Scientist: How does a binder grip a surface crowded with both acidic and basic side chains, with only scattered nonpolar patches between them? That is the problem at this site on a Nonomuraea lipoprotein.

The target is: MSAALVCAVTACAASGTPTLQEAAQRLDADAETLISQWHLSAVERAEDHSCLPGQVRRFVRAESDLTGDFPALLDRLQAMGYAKVADDQDLRDGDEDVSVLRDPRTRVTFELTLLSGDHPGVQVVGKTICYAID

The starting nanobody is: QVQLQESGGGLVQAGGSLRLSCAASGNLFFLNKIGWYRQAPGKEREFVAAIVSERFTRYADSVKGRFTISRDNAKNTVYLQMNSLKPEDTAVYYCASKTEGYWGQGTQVTVSS

Predicted structure:
Amino acid sequence: MSAALVCAVTACAASGTPTLQEAAQRLDADAETLISQWHLSAVERAEDHSCLPGQVRRFVRAESDLTGDFPALLDRLQAMGYAKVADDQDLRDGDEDVSVLRDPRTRVTFELTLLSGDHPGVQVVGKTICYAID
Amino acid sequence: QVQLQESGGGLVQAGGSLRLSCAASGNLFFLNKIGWYRQAPGKEREFVAAIVSERFTRYADSVKGRFTISRDNAKNTVYLQMNSLKPEDTAVYYCASKTEGYWGQGTQVTVSS
């Protein structure tokens, strides 16, 4: 009863199924790296309750009016272990460049948007999947 | 799960105006980017306009200066104001959050000569 019961309570974290706390810590750490290195501003952090009832996900958004070195931002996320899950085909609208990257273990997702034209900018959105509250 | 629902379509004479609405069942803030797309019979669906957060708007070249996208977070609604309508604007108009995979059912816009 002892180790097996305790292991079952923590087995989802040990077996590669992260908790909200673990996924949010990954999200927050990696978002902060991008924010500091690309000097992103207008940082917003929130809980998104639009999941199924009784579930929540964590959400971070940051942006800059400067396009900066957008390919390097994409490369940095890939070096952190995120993999592209969608490319510019169906996600691209007009001149914008959109990339969606996901960590295969935590499922933390980053959406990178390069906006060109009259109002240039870079936007980063990071989010976890939805988790049951408590 | 968020649902998107379009409204405001109809029949209008060339040169007229319509305002389309896209109502979201969840908190619009978290959908971040919302776009309008249109599909005429026998053609592929094409981009019309998008709003990213509250600041960044994008338009297809064919509608620039005539269409305006906006969002009202208090009403959980994105709008497409369409002015100076032309027969070539005739299509079914869809709103969507592509990155979340949510699409509305579409609303018909018909512009007569």

Colleague: Every structure and outcome here is computed, not measured in a lab. Numbering runs sequentially along each chain, without an antibody scheme.

Scientist: Take binder Lys33 to Ile, Glu54 to Leu and Glu100 to Gln. Should this variant bind worse than the starting baseline?

Colleague: Yes, far worse, by prediction. Originally, Lys33 in CDR1 pairs with target Asp93 and Glu96, Glu54 in CDR2 with Arg61, and Glu100 in CDR3 with Arg57 and Lys127. With those charges removed, no reliable pose emerges, and the blame cannot be divided.

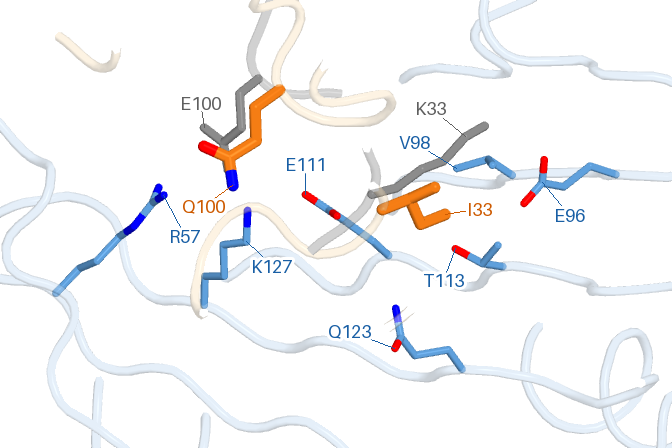
Lys33 to Ile and Glu100 to Gln near target Arg57, Glu96 and Lys127, with old side chains gray, new ones orange and target residues blue. Dashes in these pictures mark polar contacts in a single prediction; the discussion ignores those that don't recur across predictions.

Scientist: Rate Phe30 to Trp, in CDR1.

Colleague: Harmful to predicted binding. Phe30 rests against target Ala46, Glu47, Asp48 and Phe59. Trp keeps Ala46 and Phe59 but trades the others for Glu44, while binder Phe29 and Asn32 lose target Arg61. The larger ring may unsettle the loop, despite new CDR2 contacts.

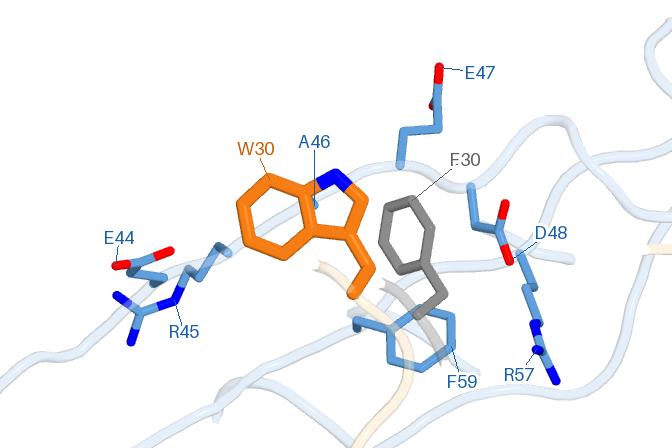
Phe30 to Trp beside target Glu44, Ala46, Asp48 and Phe59.

Scientist: Do Asn27 to Thr, Asn32 to Gln and Glu100 to Gln make a weaker binder?

Colleague: Yes, a much weaker one is predicted. In the baseline's CDR1, Asn27 has a backbone hydrogen bond with target Ser50, and Asn32 bonds to Arg61 and Gln123. The variant has no dependable placement. Neutralizing Glu100 again is one suspect, but nothing isolates it.

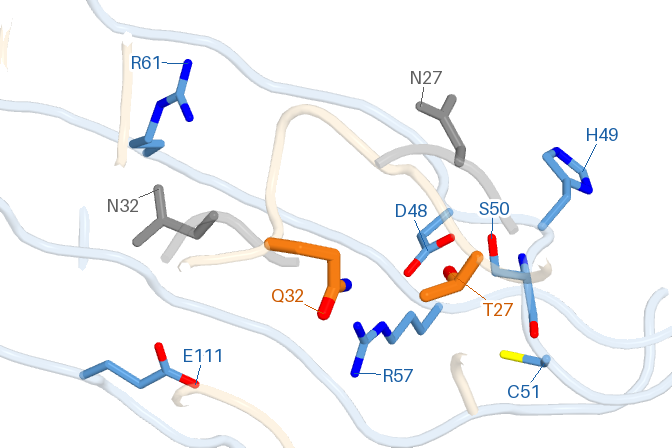
Asn27 to Thr and Asn32 to Gln, overlaid on the earlier pose near target Ser50 and Arg61.

Scientist: Should Phe56 to Tyr, in CDR2, bind worse than the baseline?

Colleague: No, it is predicted to bind better, and becomes the baseline. Either ring lies against target Leu115. The added hydroxyl might suit a partly exposed position, but the contacts do not explain the gain.

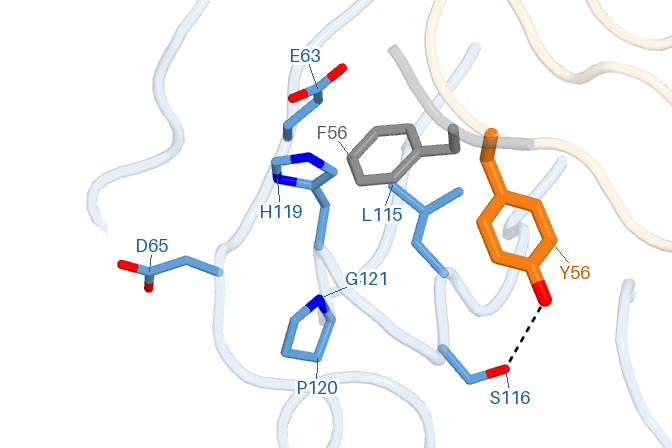
Phe56 to Tyr near target Leu115 and His119.

Scientist: How do you rate Asn32 to Lys, Arg58 to Lys and Glu100 to Arg?

Colleague: Very harmful, the predictions say. In the baseline, Asn32 bonds to target Arg61 and Gln123, Arg58 in CDR2 pairs with Asp97, and Glu100 pairs with Arg57 and Lys127. The variant finds no convincing pose. Positive charges at 32 and 100 would face basic target residues, so repulsion is plausible.

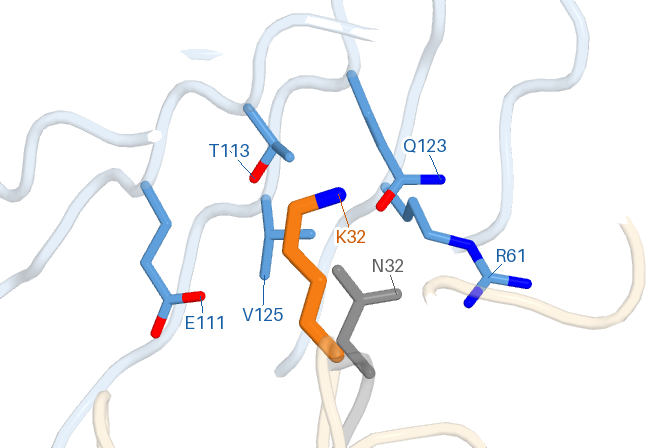
Asn32 to Lys, overlaid on the earlier pose near target Arg61, Gln123 and Val125.

Scientist: Does Glu54 to Leu alone weaken the binder?

Colleague: Yes, predicted binding is weaker. Leu still touches target Arg61 but cannot form Glu's salt bridge. Binder Lys33 and Arg58 also lose target Asp97, although Lys33 picks up Glu96. Nonpolar contact seems a poor substitute for charge pairing here.

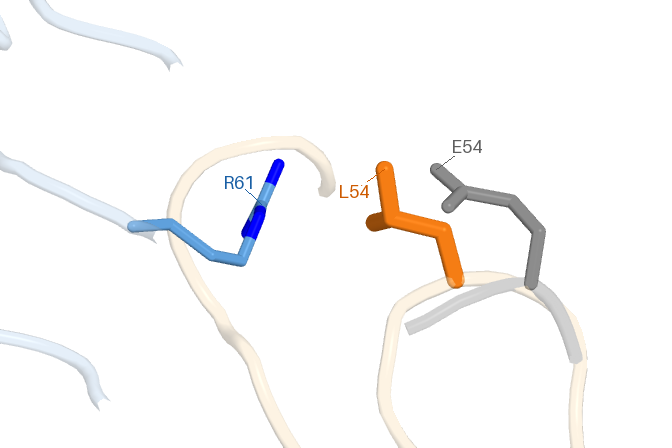
Glu54 to Leu beside target Arg61.

Scientist: Should Leu31 to Met, Ser53 to Thr and Glu100 to Asp bind worse than the baseline?

Colleague: Yes, far worse in the prediction. Position 31 in CDR1 has no stable target contact either way, position 53 in CDR2 still only grazes target Arg61 and Gln123, and Asp100 keeps the bridges to Arg57 and Lys127. These contacts leave the drop unexplained.

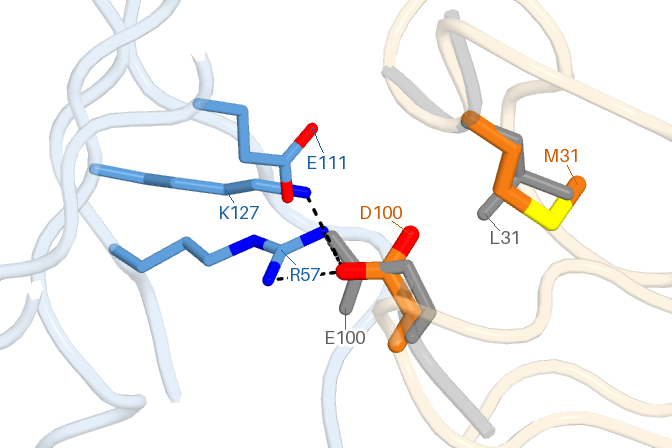
Glu100 to Asp and Leu31 to Met, with target Arg57, Glu111 and Lys127.

Scientist: Rate Phe30 to Met.

Colleague: Most likely harmful to modelled binding. Met keeps target Asp48 and Phe59 but gives up Ala46 and Glu47, and binder Phe29 loses target Phe59. Since Trp also falls short, this patch appears to suit a flat ring of Phe's size.

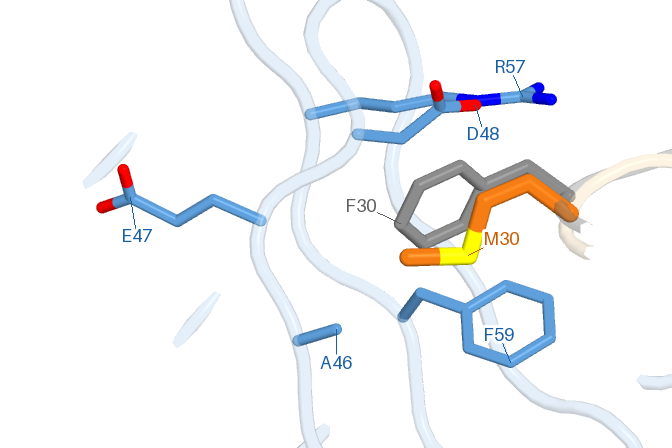
Phe30 to Met near target Ala46, Glu47, Asp48 and Phe59.

Scientist: Does Leu31 to Met on its own make a weaker binder?

Colleague: Not weaker, just about equivalent by prediction, so the baseline stays. Neither side chain holds on to the target, though a salt bridge appears between binder framework Glu44 and target Arg92. Met31 alone therefore does not account for the drop seen with Thr53 and Asp100.

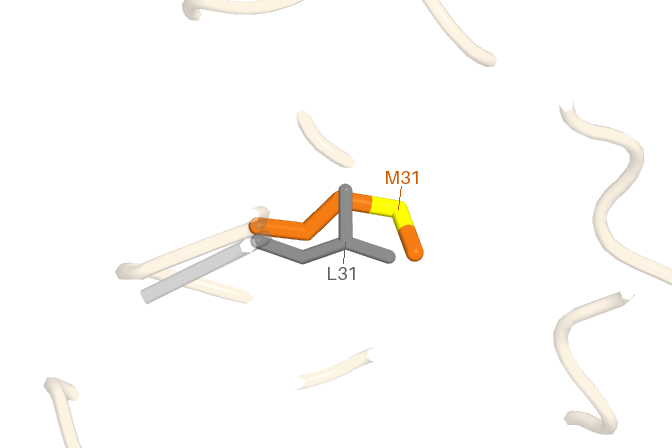
Leu31 to Met, with no target residue near enough to draw.

Scientist: Should Val52 to Tyr with Lys98 to Asn bind worse than the baseline?

Colleague: Yes, it is expected to bind far worse. In CDR2, Tyr52 keeps Val's contacts with target Thr113 and Leu115 and adds a hydrogen bond to Asp97. In CDR3, Asn98 retains Leu91 but loses Lys's salt bridge to Asp93 and its bonds to the Asp90 and Arg92 backbone. Losing that anchor may dominate, though Tyr's bulk could contribute.

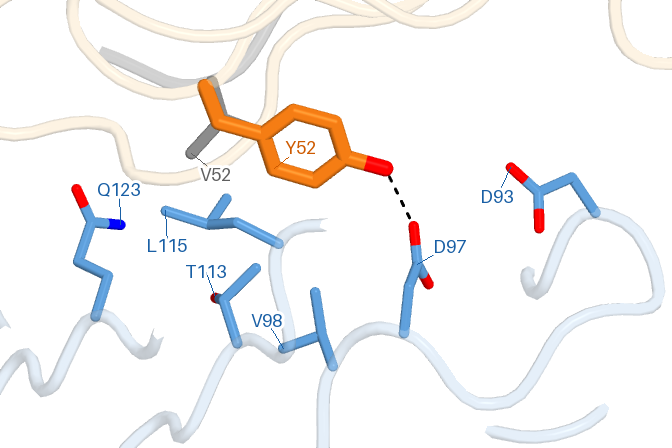
Val52 to Tyr among target Asp97, Thr113 and Leu115.

Scientist: How do Leu31 to Met, Lys33 to Arg and Glu100 to Asp rate together?

Colleague: Beneficial, by prediction, and all are carried forward. Arg33 bridges target Asp93 and Asp95, where Lys bridged Asp93 and Asp97. Asp100 keeps Arg57 and Lys127, still close to the like-charged Glu111. The pose shifts: Met31 brushes Arg57 and Lys127, and binder Phe30 gains backbone hydrogen bonds with both. This differs from the earlier Met31 and Asp100 variant at both 33 and 53, so Arg33 may help, Thr53 may hurt, or both.

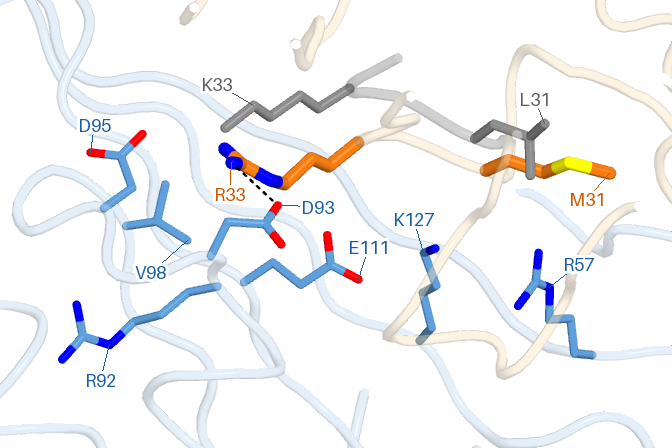
Lys33 to Arg and Leu31 to Met, with target Arg57, Asp93, Asp95 and Lys127.

Scientist: Do Phe29 to Tyr, Phe30 to Ile and Arg33 to Asn, all in CDR1, weaken the binder?

Colleague: Yes, predicted binding is much weaker. Tyr29 keeps target Phe59 and Arg61 and adds a hydrogen bond to Glu44. But Ile30 loses Ala46 and the backbone bond with Arg57, and Asn33 forfeits the Asp93 and Asp95 bridges. Binder Tyr37 also lets go of target Asp93. Losses at both the ring's patch and the acidic stretch probably outweigh the new bond.

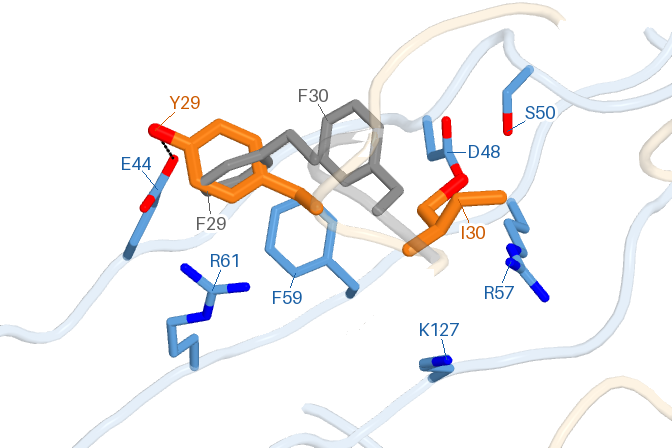
Phe30 to Ile and Phe29 to Tyr near target Glu44, Asp48, Phe59 and Arg61.

Scientist: Should Phe29 to His with Thr99 to Ala bind worse than the baseline?

Colleague: No, the prediction is better, and this pair enters the baseline. His29 leaves target Phe59 and Arg61 to hydrogen-bond with Glu44. Ala99 in CDR3 loses Thr's Leu91 contact and hydrogen bond to Glu111, yet still lies against Val100 and Glu111 and keeps the backbone bond with Arg102. As the pose shifts, binder Met31 gains a backbone bond with target Lys127 and Asn32 regains Arg61, while Arg33 loses Asp93. A smaller residue may let the loops settle, but neither mutation can be credited alone.

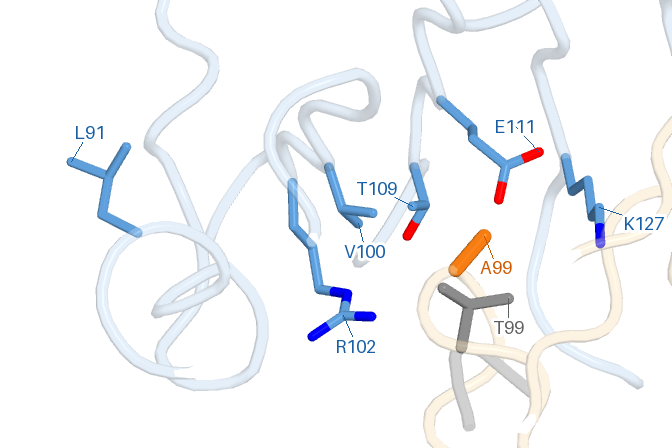
Thr99 to Ala near target Val100, Arg102 and Glu111.

Scientist: Rate Met31 to Glu, Arg33 to Gln and Ser53 to Asn.

Colleague: Harmful, as predicted binding goes. Glu31 replaces a backbone bond with salt bridges to target Arg57 and Lys127, and Asn53 adds Arg61 to Ser's bond with Gln123. Gln33, however, swaps the Asp95 bridge and contact with Val98 and Glu111 for a hydrogen bond to Thr113. The new pairings apparently fail to repay that loss.

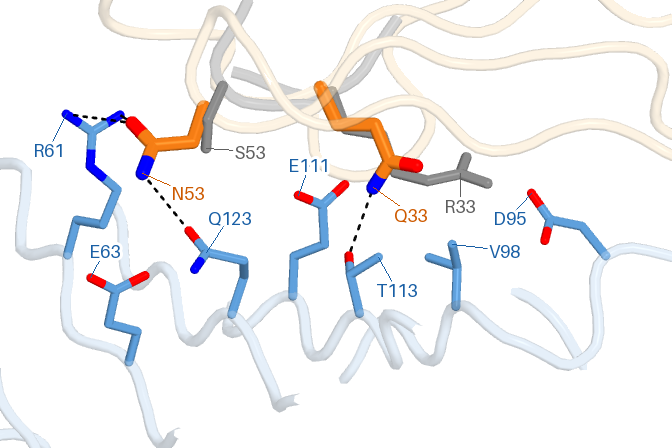
Arg33 to Gln and Ser53 to Asn, with target Arg61, Asp95, Thr113 and Gln123.

Scientist: Do Gly26 to Leu, Arg33 to Asn and Ser97 to Tyr make a weaker binder?

Colleague: Yes, far weaker in the prediction. Leu26 in CDR1, like Gly, only skims target Ser50. Asn33 bonds to Thr113 but loses Asp95. Tyr97 in CDR3 bonds to target Lys127, which Ser hardly reached, while binder Phe30 and Met31 lose their backbone bonds with that lysine. Tyr may displace them, compounding the lost charge.

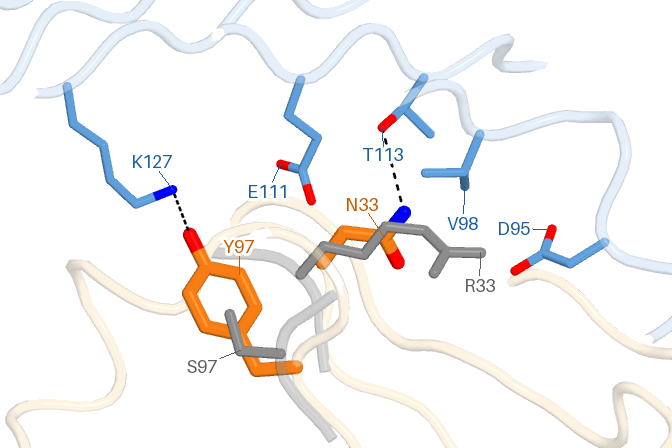
Arg33 to Asn and Ser97 to Tyr, with target Asp95, Thr113 and Lys127.

Scientist: Which design comes out best overall?

Colleague: The one carrying His29, Met31, Arg33, Tyr56, Ala99 and Asp100. It is predicted to bind far better than the start, with a confidently modelled interface.

Its sequence is: QVQLQESGGGLVQAGGSLRLSCAASGNLHFMNRIGWYRQAPGKEREFVAAIVSERYTRYADSVKGRFTISRDNAKNTVYLQMNSLKPEDTAVYYCASKADGYWGQGTQVTVSS

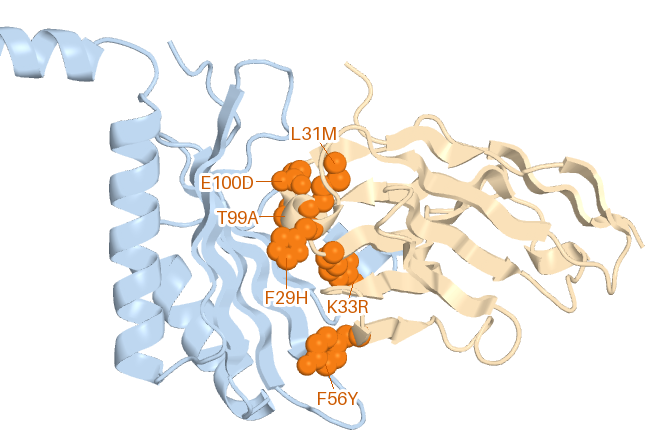
The final complex, with the target pale blue, the binder pale orange and the side chains that differ from the start as orange spheres.

Scientist: So what does this target want from a binder?

Colleague: The predictions favor charges matched patch by patch. Binder Arg33, Arg58 and Lys98 meet target Asp93, Asp95 and Asp97, backed by framework Tyr37 and Phe47. An acid at binder position 100 meets target Arg57 and Lys127, and Glu is preferred to Leu at 54.

They also favor well-fitted rings: binder Phe30 on target Ala46, Asp48 and Phe59, and Tyr56 on Leu115. Small polar Asn32 and Ser53 serve target Gln123, and His29 toward target Glu44 works in company with a small Ala99.

Avoid Trp or Met at binder position 30, and be wary of removing the charge at 33, 98 or 100. Every such charge loss fares worse in the predictions, though always alongside other mutations, and extra contacts elsewhere never make up the difference.